Editing a nanobody against a flavin reductase-like protein

The starting design is a 117-residue nanobody that rests all three CDR loops on a flavin reductase-like domain-containing protein from Eubacteriales.

Target sequence: MHTFQPCPIDVFESNPFTMLSKDWAVLTAGDEKKTNSMTISWGGFGVLWNKNVCYVFVRDSRYTKGFMDLCGTFSLTFFQKDFNRSILMYLGSVSGSREDKMKMTHLHVNYKDHIPFIDEGNLIVTCKMLSATRLTPDSFLDAEIEPQNYKNGDFHTMYIGEILTIMAR

Starting nanobody: DVQLVESGGGVVQPGGSLRLSCVASGYSISDFLMGWYRQAPGKEREKVAHIVGDDLTLYADSAKGRFTISRDESKNTVYLQMNSLRPEDTAAYYCRALRFFSPDDYWGQGTLVTVSS

Predicted complex (target, then binder):
């Protein structure tokens, strides 16, 4: 398997809507001592504060949130089309607080500048966290959002991360 | 909401077999990670098996080689085939459903398995 190579932002050509909502990504946070990963289908890419950024959303209840809040970095791992989708469903369903998800799936954590990511991916985005904003009822101007997505609370925090590296293989 | 109803528990001699069933209602099991857990007297509830999608089954070490989790989407049912049962398999067995991308976490009422000579 070829090693990851840098992918300059200027030649990054992807449809963020299908990358996230259809292909999904694995959000990883932590350090060399401990990491946690979860599959996500919501998020975005953009430009803010004159920086290239990722937007990711994590609910209060997710084990990964503690890692996000402590470590100040995160990564997104995308996979080839033929990657086992059931593994991604597992990572998005089971809490890492109760089992070692990497051991159970035989996936391996690797690092770029101390930022963990999933080695089996084919496109990796590493980020330094710039902002964390918890969404609350006052945030929702469309009255249908809260009852459809947050009926029991468990609001998302929006994390905005500056893209440090994009790597592909 | 999802409701889960287990059946198939009972009393069996060591070395015997049982098949547990979990019938789901309210939603399709294809939207969930489905699993079996058990709780022996005086112990914490523990994972036995998970089934995810069409092709991923995951087992606790204590269940590997003896237990098989499977599903039948047409009946909206998940099964646990338990072979070569041992007294230490005695427990209440619970079906669990974890909705993909959601905090939704559902449990059944449990079915009792007793393995004794």
């Amino acid at each position: 398997m070829h090693t990851f190579q840098p992918c300059p932002i200027d030649v990054f050509e992807s449809n963020p809507f299908t990358m996230l909502s259809k292909d999904w990504a694995v959000l990883t946070a932590g350090d060399e001592k401990k990491t946690n990963s979860m599959t996500i289908s919501w998020g975005g890419f953009g430009v803010l504060w004159n920086k290239n950024v990722c937007y990711v959303f994590v609910r209060d209840s997710r084990y990964t949130k503690g890692f996000m809040d402590l470590c100040g970095t995160f990564s997104l791992t995308f996979f080839q089309k033929d990657f086992n989708r059931s593994i991604l469903m597992y990572l998005g369903s089971v809490s890492g607080s109760r089992e070692d998800k990497m051991k159970m799936t035989h996936l391996h954590v690797n690092y770029k500048d101390h930022i963990p990511f999933i080695d089996e991916g084919n496109l990796i985005v590493t980020c330094k966290m710039l902002s964390a904003t918890r969404l609350t009822p006052d945030s929702f101007l469309d009255a249908e959002i809260e009852p459809q997505n947050y009926k029991n609370g468990d609001f998302h925090t929006m994390y905005i991360g500056e893209i440090l590296t994009i790597m592909a293989r | 909401d999802v409701q889960l109803v287990e059946s198939g528990g009972g009393v069996v001699q060591p070395g015997g077999s049982l098949r547990l069933s979990c019938v789901a209602s309210g939603y399709s099991i294809s939207d969930f990670l489905m699993g079996w857990y058990r709780q022996a007297p005086g112990k914490e509830r523990e994972k036995v098996a998970h089934i995810v999608g069409d092709d991923l089954t995951l087992y606790a070490d204590s269940a590997k080689g003896r237990f098989t989790i499977s599903r039948d989407e047409s009946k909206n049912t998940v099964y646990l085939q338990m072979n070569s049962l041992r007294p230490e398999d005695t427990a209440a067995y619970y079906c669990r459903a974890l909705r993909f991308f959601s905090p939704d976490d559902y449990w059944g009422q449990g079915t009792l398995v007793t393995v004794s000579s």

Numbering is sequential along each chain rather than by an antibody scheme. The binder's Leu33 (CDR1) and Val52, Leu56 and Leu58 (CDR2) cover the target's helical stretch from Ser86 to Ser93. In CDR3, Leu98 lies against target Ser93 and Val94, while Phe100 and Phe101 reach target Trp24. Framework Lys47 forms a salt bridge with target Glu99.

Every structure and outcome here is computed by a structure prediction model, not measured. Each design edits the best one so far, the incumbent.

Design 1. Does L33Y, in CDR1, improve binding? Prediction: No, a large regression. Leucine fits against target Tyr90 and Ser93, and the bigger, stiffer tyrosine may crowd them. The variant cannot be placed reliably, so that remains an inference.

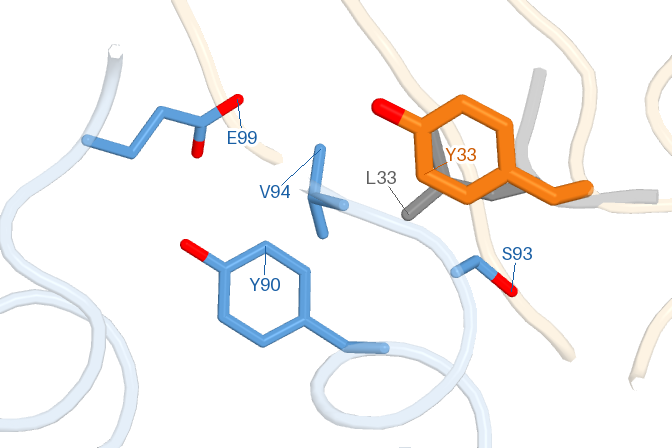
L33Y, with the old side chain gray, the new one orange, and target Tyr90, Ser93, Val94 and Glu99 blue. Here and below, any dashes link polar atoms that lie close in one sampled model; the description keeps to bonds found in a majority of the models.

Design 2. Would R99N, in CDR3, bind more weakly or more strongly than the incumbent? Prediction: More weakly, most likely. The arginine only grazes target Ser93 and the variant has no dependable pose, so contacts do not explain the loss.

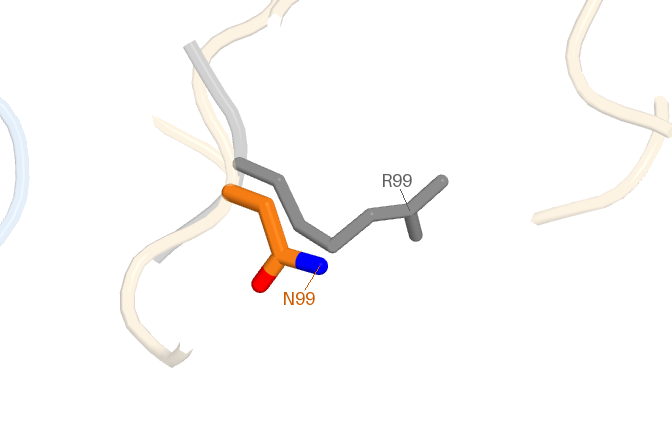
R99N, with no target residue near enough to draw.

Design 3. Do L33V, L56W and R99L, one in each CDR, improve, impair or maintain binding? Prediction: They likely impair it. Tryptophan extends position 56's reach to target Tyr90 and Thr105, but the shorter Val33 loses Tyr90, and binder Val52 loses its backbone hydrogen bond to target Ser86. No single edit can be blamed.

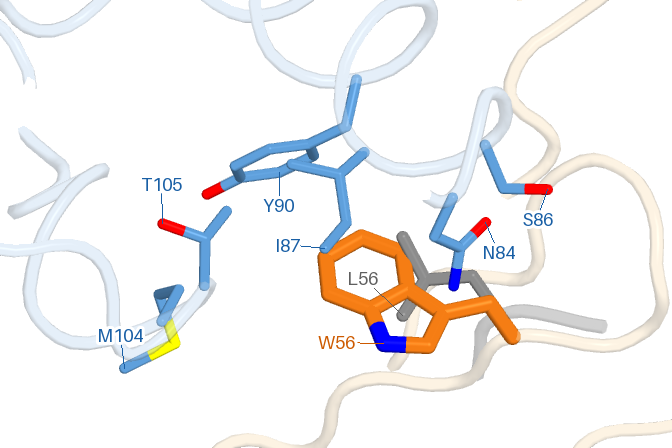
L56W among target Ser86, Ile87, Tyr90 and Thr105.

Design 4. What does L98G, in CDR3, do to affinity? Prediction: Raises it, and the edit carries forward. Leucine's packing on target Ser93 and Val94 goes, yet binder Tyr37 gains a hydrogen bond to target Glu99, and binder Lys47 and His50 meet target Met104 and Tyr90, respectively. Removing the side chain may let this face settle more comfortably.

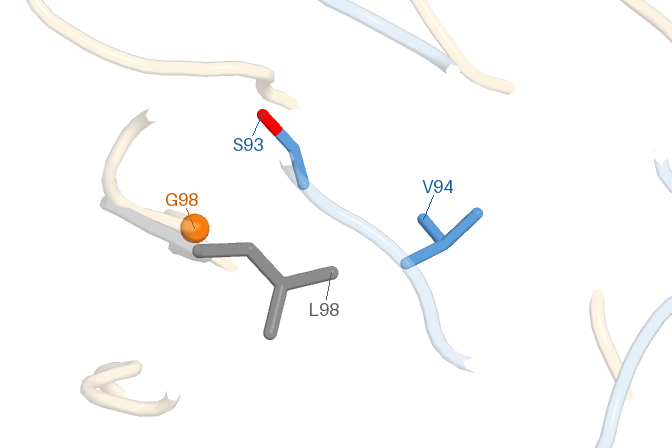
L98G beside target Ser93 and Val94.

Design 5. Do L33V and F100Q together improve binding? Prediction: Yes, an improvement, and both are kept. Binder Val33 trades target Tyr90 and Val94 for Met89, while Gln100 holds Met89 and adds target Gly92. Binder Asp55 and Arg96 gain hydrogen bonds to target Ser86 and Ser93, respectively. The pair may seat the loops better along the helix.

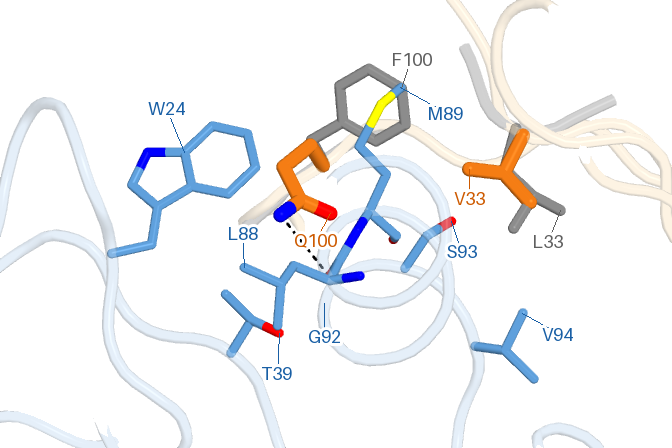
F100Q and L33V near target Trp24, Met89, Gly92 and Ser93.

Design 6. Would the CDR2 edits V52N, G53S and Y59R make binding weaker or stronger? Prediction: Weaker, most likely. Binder Val52 touches target Ser86, Met89 and Tyr90, whereas asparagine keeps only Met89. A polar amide may suit this largely hydrophobic patch poorly, though the other edits could matter despite making little contact.

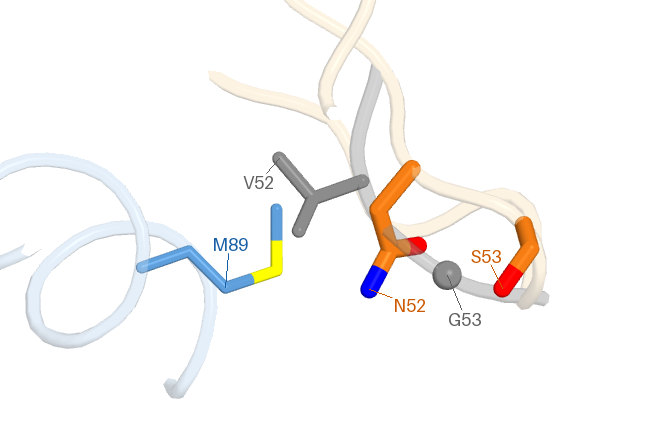
V52N and G53S near target Met89, with the old binder laid onto the new pose.

Design 7. Is binding improved, impaired or maintained by V33A, L58Y and G98N? Prediction: Likely impaired, and badly. Binder Ala33 loses target Met89, and Tyr58 keeps target Met104 but gives up Tyr90 and Thr105. Asn98 rests on target Ser93 without glycine's backbone hydrogen bond. Thinner hydrophobic packing is one plausible cause.

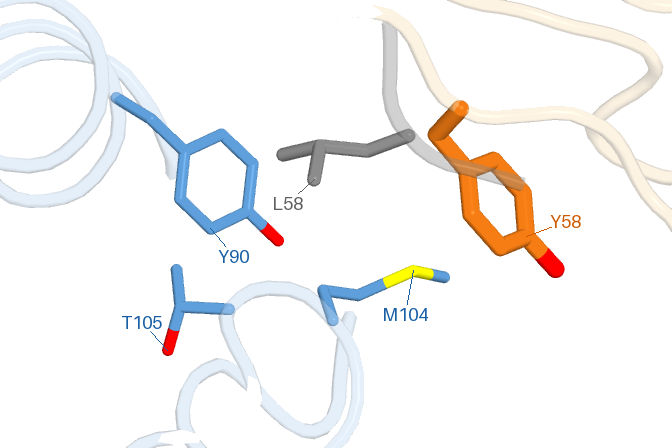
L58Y with target Tyr90, Met104 and Thr105.

Design 8. What do L56T and Y59K, both in CDR2, do to affinity? Prediction: Lower it sharply. Threonine gains a hydrogen bond to target Asn84 but loses leucine's contact with Ile87, while binder position 59 stays peripheral. Binder Asp55 also loses its bond to target Serine 86. The new polar contact apparently cannot make up for these losses.

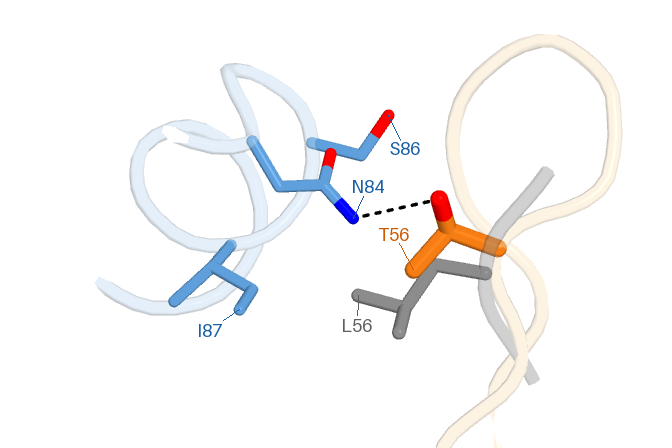
L56T beside target Asn84, Ser86 and Ile87.

Design 9. Is G98E an improvement in binding? Prediction: No, a large regression. Glutamate lies against target Ser93 and Val94, but the hydrogen bonds from binder Gly98 and Arg96 to Ser93 disappear. Since leucine also fares worse than glycine here, bulk or backbone flexibility seems a better explanation than charge alone.

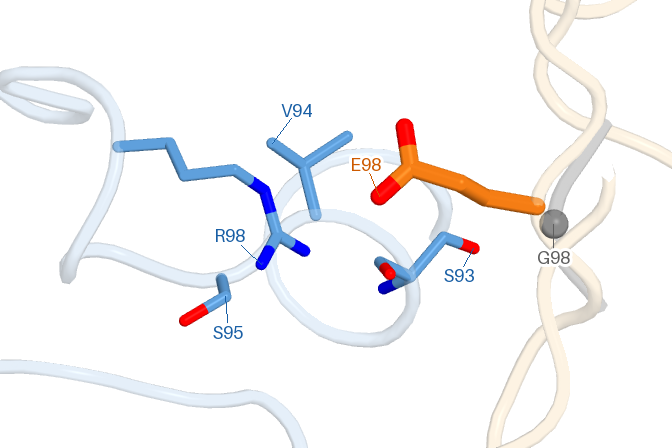
G98E with target Ser93, Val94, Ser95 and Arg98.

Design 10. Would a variant with H50Y, Q100F and F101L bind more weakly or more strongly? Prediction: More strongly, most likely, and it becomes the incumbent. In CDR2, Tyr50 keeps histidine's contacts, including the hydrogen bond to target Glu99, and also reaches Met104. The restored Phe100 makes a backbone-to-backbone hydrogen bond with target Ser93, while Leu101 retains target Trp24, Thr39 and Ser41. Longer reach and backbone pairing may both help, but the edits are not separated.

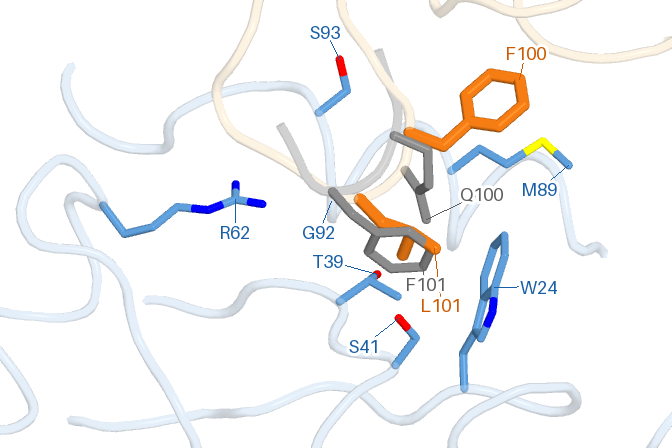
F101L and Q100F near target Trp24, Thr39, Ser41, Met89 and Ser93.

Design 11. Does F100Y improve, impair or maintain binding? Prediction: Likely maintains it, so the incumbent stays. Tyrosine keeps target Met89 and adds Trp24, but loses the backbone bond to Ser93. Either aromatic ring seems acceptable here.

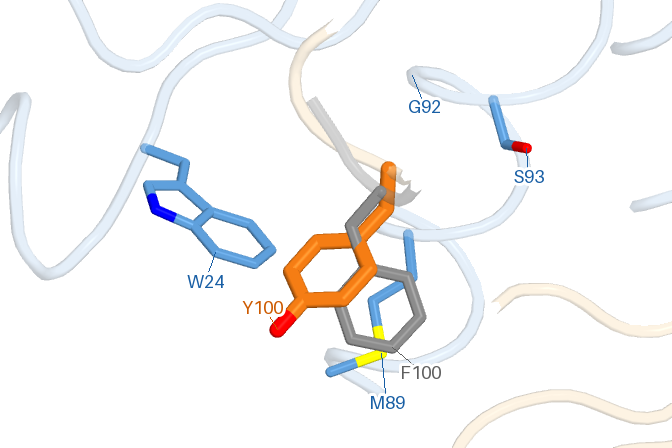
F100Y with target Trp24, Met89, Gly92 and Ser93.

Design 12. What do V33L and F100Y do to affinity? Prediction: Nothing meaningful, and neither is kept. Binder Leu33 swaps target Met89 for Tyr90 and Val94, while Tyr100 stays on Met89. With F100Y neutral alone, leucine and valine look interchangeable at position 33 in this setting.

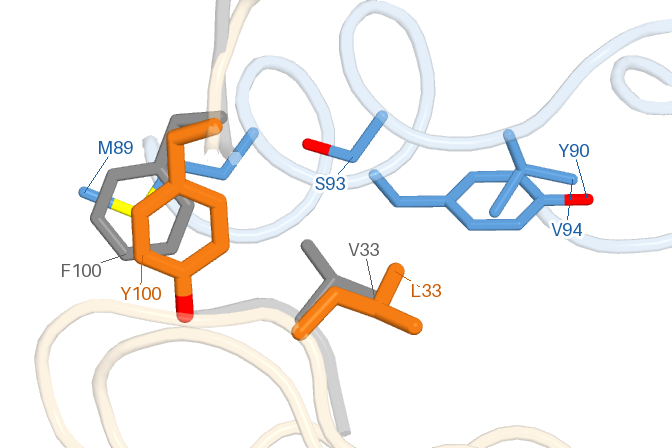
V33L and F100Y along target Met89, Tyr90, Ser93 and Val94.

Design 13. Do the CDR3 edits R96Y, R99T and S102Q improve binding? Prediction: No, a regression. Binder Tyr96 and Gln102 gain hydrogen bonds to target Arg98 and Arg62, respectively. However, binder positions 99 and 100 lose their backbone bonds to target Ser93, and Leu101 slips off target Trp24. The original anchoring may be worth more than the new bonds.

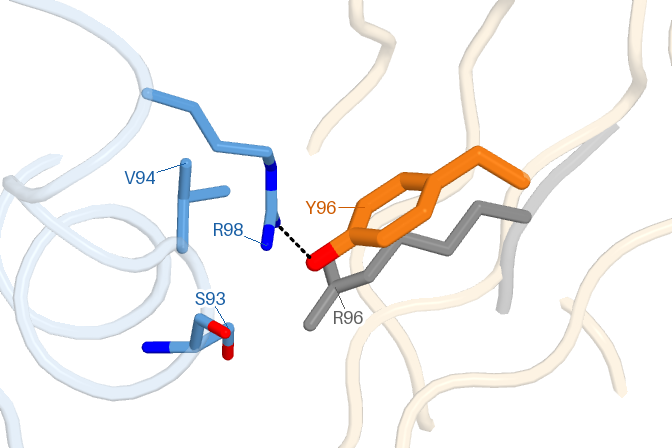
R96Y near target Ser93, Val94 and Arg98.

Design 14. Would Y50F with G98R make binding weaker or stronger? Prediction: Much weaker, most likely. Lacking the hydroxyl, binder Phe50 cannot hydrogen-bond to target Glu99, and it loses Val94 and Met104 too. The new arginine forms a salt bridge with Glu99, but fills a position where glycine appears preferable. Either edit could be responsible.

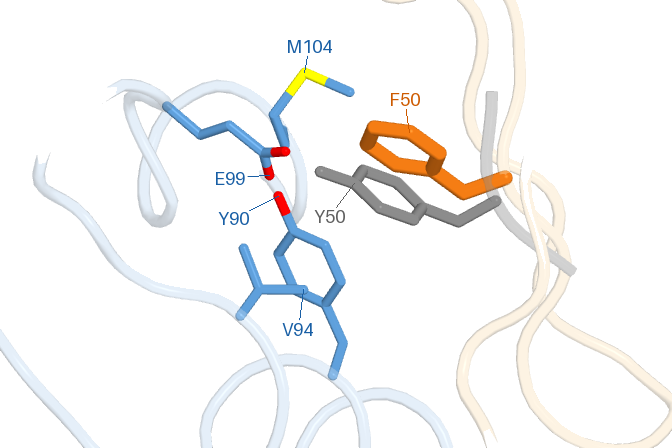
Y50F among target Tyr90, Val94, Glu99 and Met104.

Design 15. Should Y50R, Y59H and P103H improve, impair or maintain binding? Prediction: They likely impair it severely. The edits remove the binder's Tyr50 ring from target Tyr90 and Val94, and its rigid Pro103 from target Arg59 and Arg62. Both losses could hurt, but the new complex is too uncertain to read.

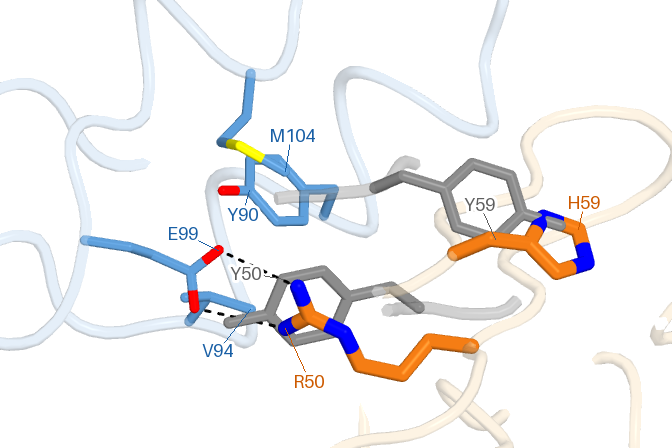
Y50R and Y59H with target Tyr90, Val94, Glu99 and Met104.

Design 16. What does L101G, in CDR3, do to affinity? Prediction: Lowers it. Leucine covers target Trp24, Thr39 and Ser41, while glycine makes no lasting contact. Binder Phe100 shifts toward the vacancy, abandoning target Met89 and the backbone bond to Ser93. The loop appears to need both side chains to cover both patches.

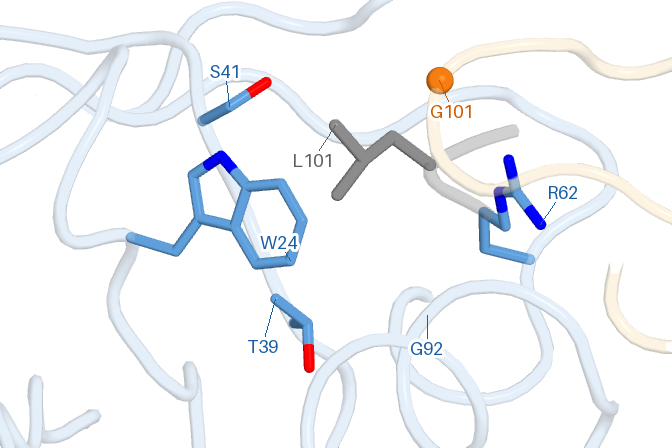
L101G near target Trp24, Thr39 and Ser41.

Design 17. Do L56Y, L58V and L101G add up to better binding? Prediction: No, a large regression. The incumbent's leucines cover target Ile87, Tyr90 and Trp24, respectively, and no trustworthy pose emerges without them. L101G already hurts alone, and the deeper drop suggests that the CDR2 edits add to the damage.

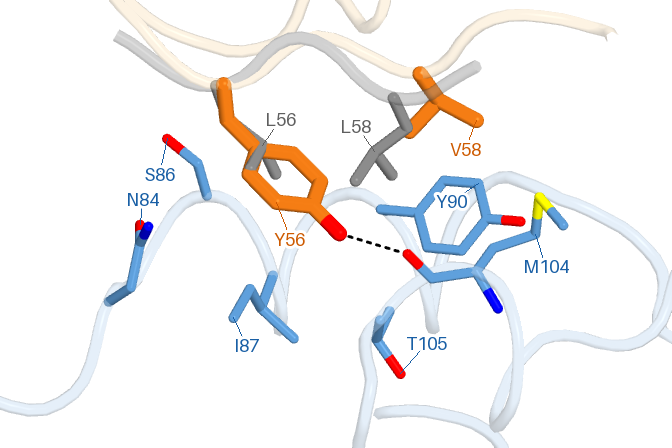
L56Y and L58V near target Ser86, Ile87, Tyr90 and Met104.

The best overall is design 10, which carries L33V, H50Y, L98G and F101L relative to the start. It has a confidently modelled interface and is predicted to bind far better than the starting nanobody.

Final sequence: DVQLVESGGGVVQPGGSLRLSCVASGYSISDFVMGWYRQAPGKEREKVAYIVGDDLTLYADSAKGRFTISRDESKNTVYLQMNSLRPEDTAAYYCRAGRFLSPDDYWGQGTLVTVSS

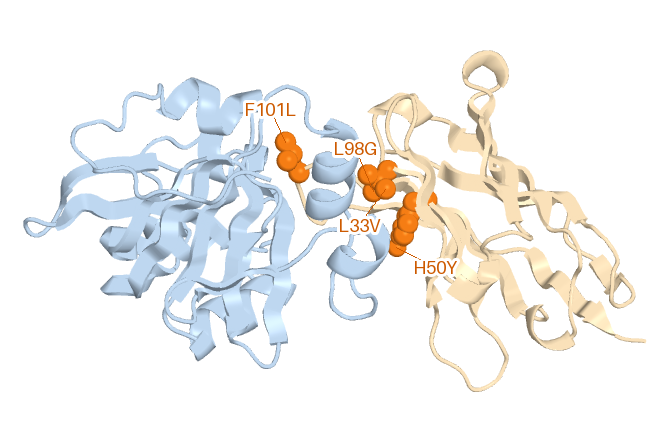
The final complex, with the target pale blue, the binder pale orange and the side chains that differ from the start as orange spheres.

For this target, the predictions favor medium-sized hydrophobic side chains along the helix around Met89 and Tyr90: valine or leucine at binder position 33, valine at 52, and leucines at 56 and 58. At binder position 50 they favor tyrosine, whose ring packs while its hydroxyl can bond to target Glu99. The evidence for positions 50 through 58 comes only from combined edits.

In CDR3, they favor glycine at 98, arginines at 96 and 99 within the hydrogen-bond network around target Ser93, an aromatic ring at 100 against target Met89, and a hydrophobic side chain such as leucine at 101 against target Trp24. They argue against tyrosine at binder position 33, bulk at 98, asparagine at 99 and glycine at 101, and against trading established packing or the bonds to Ser93 for new polar contacts.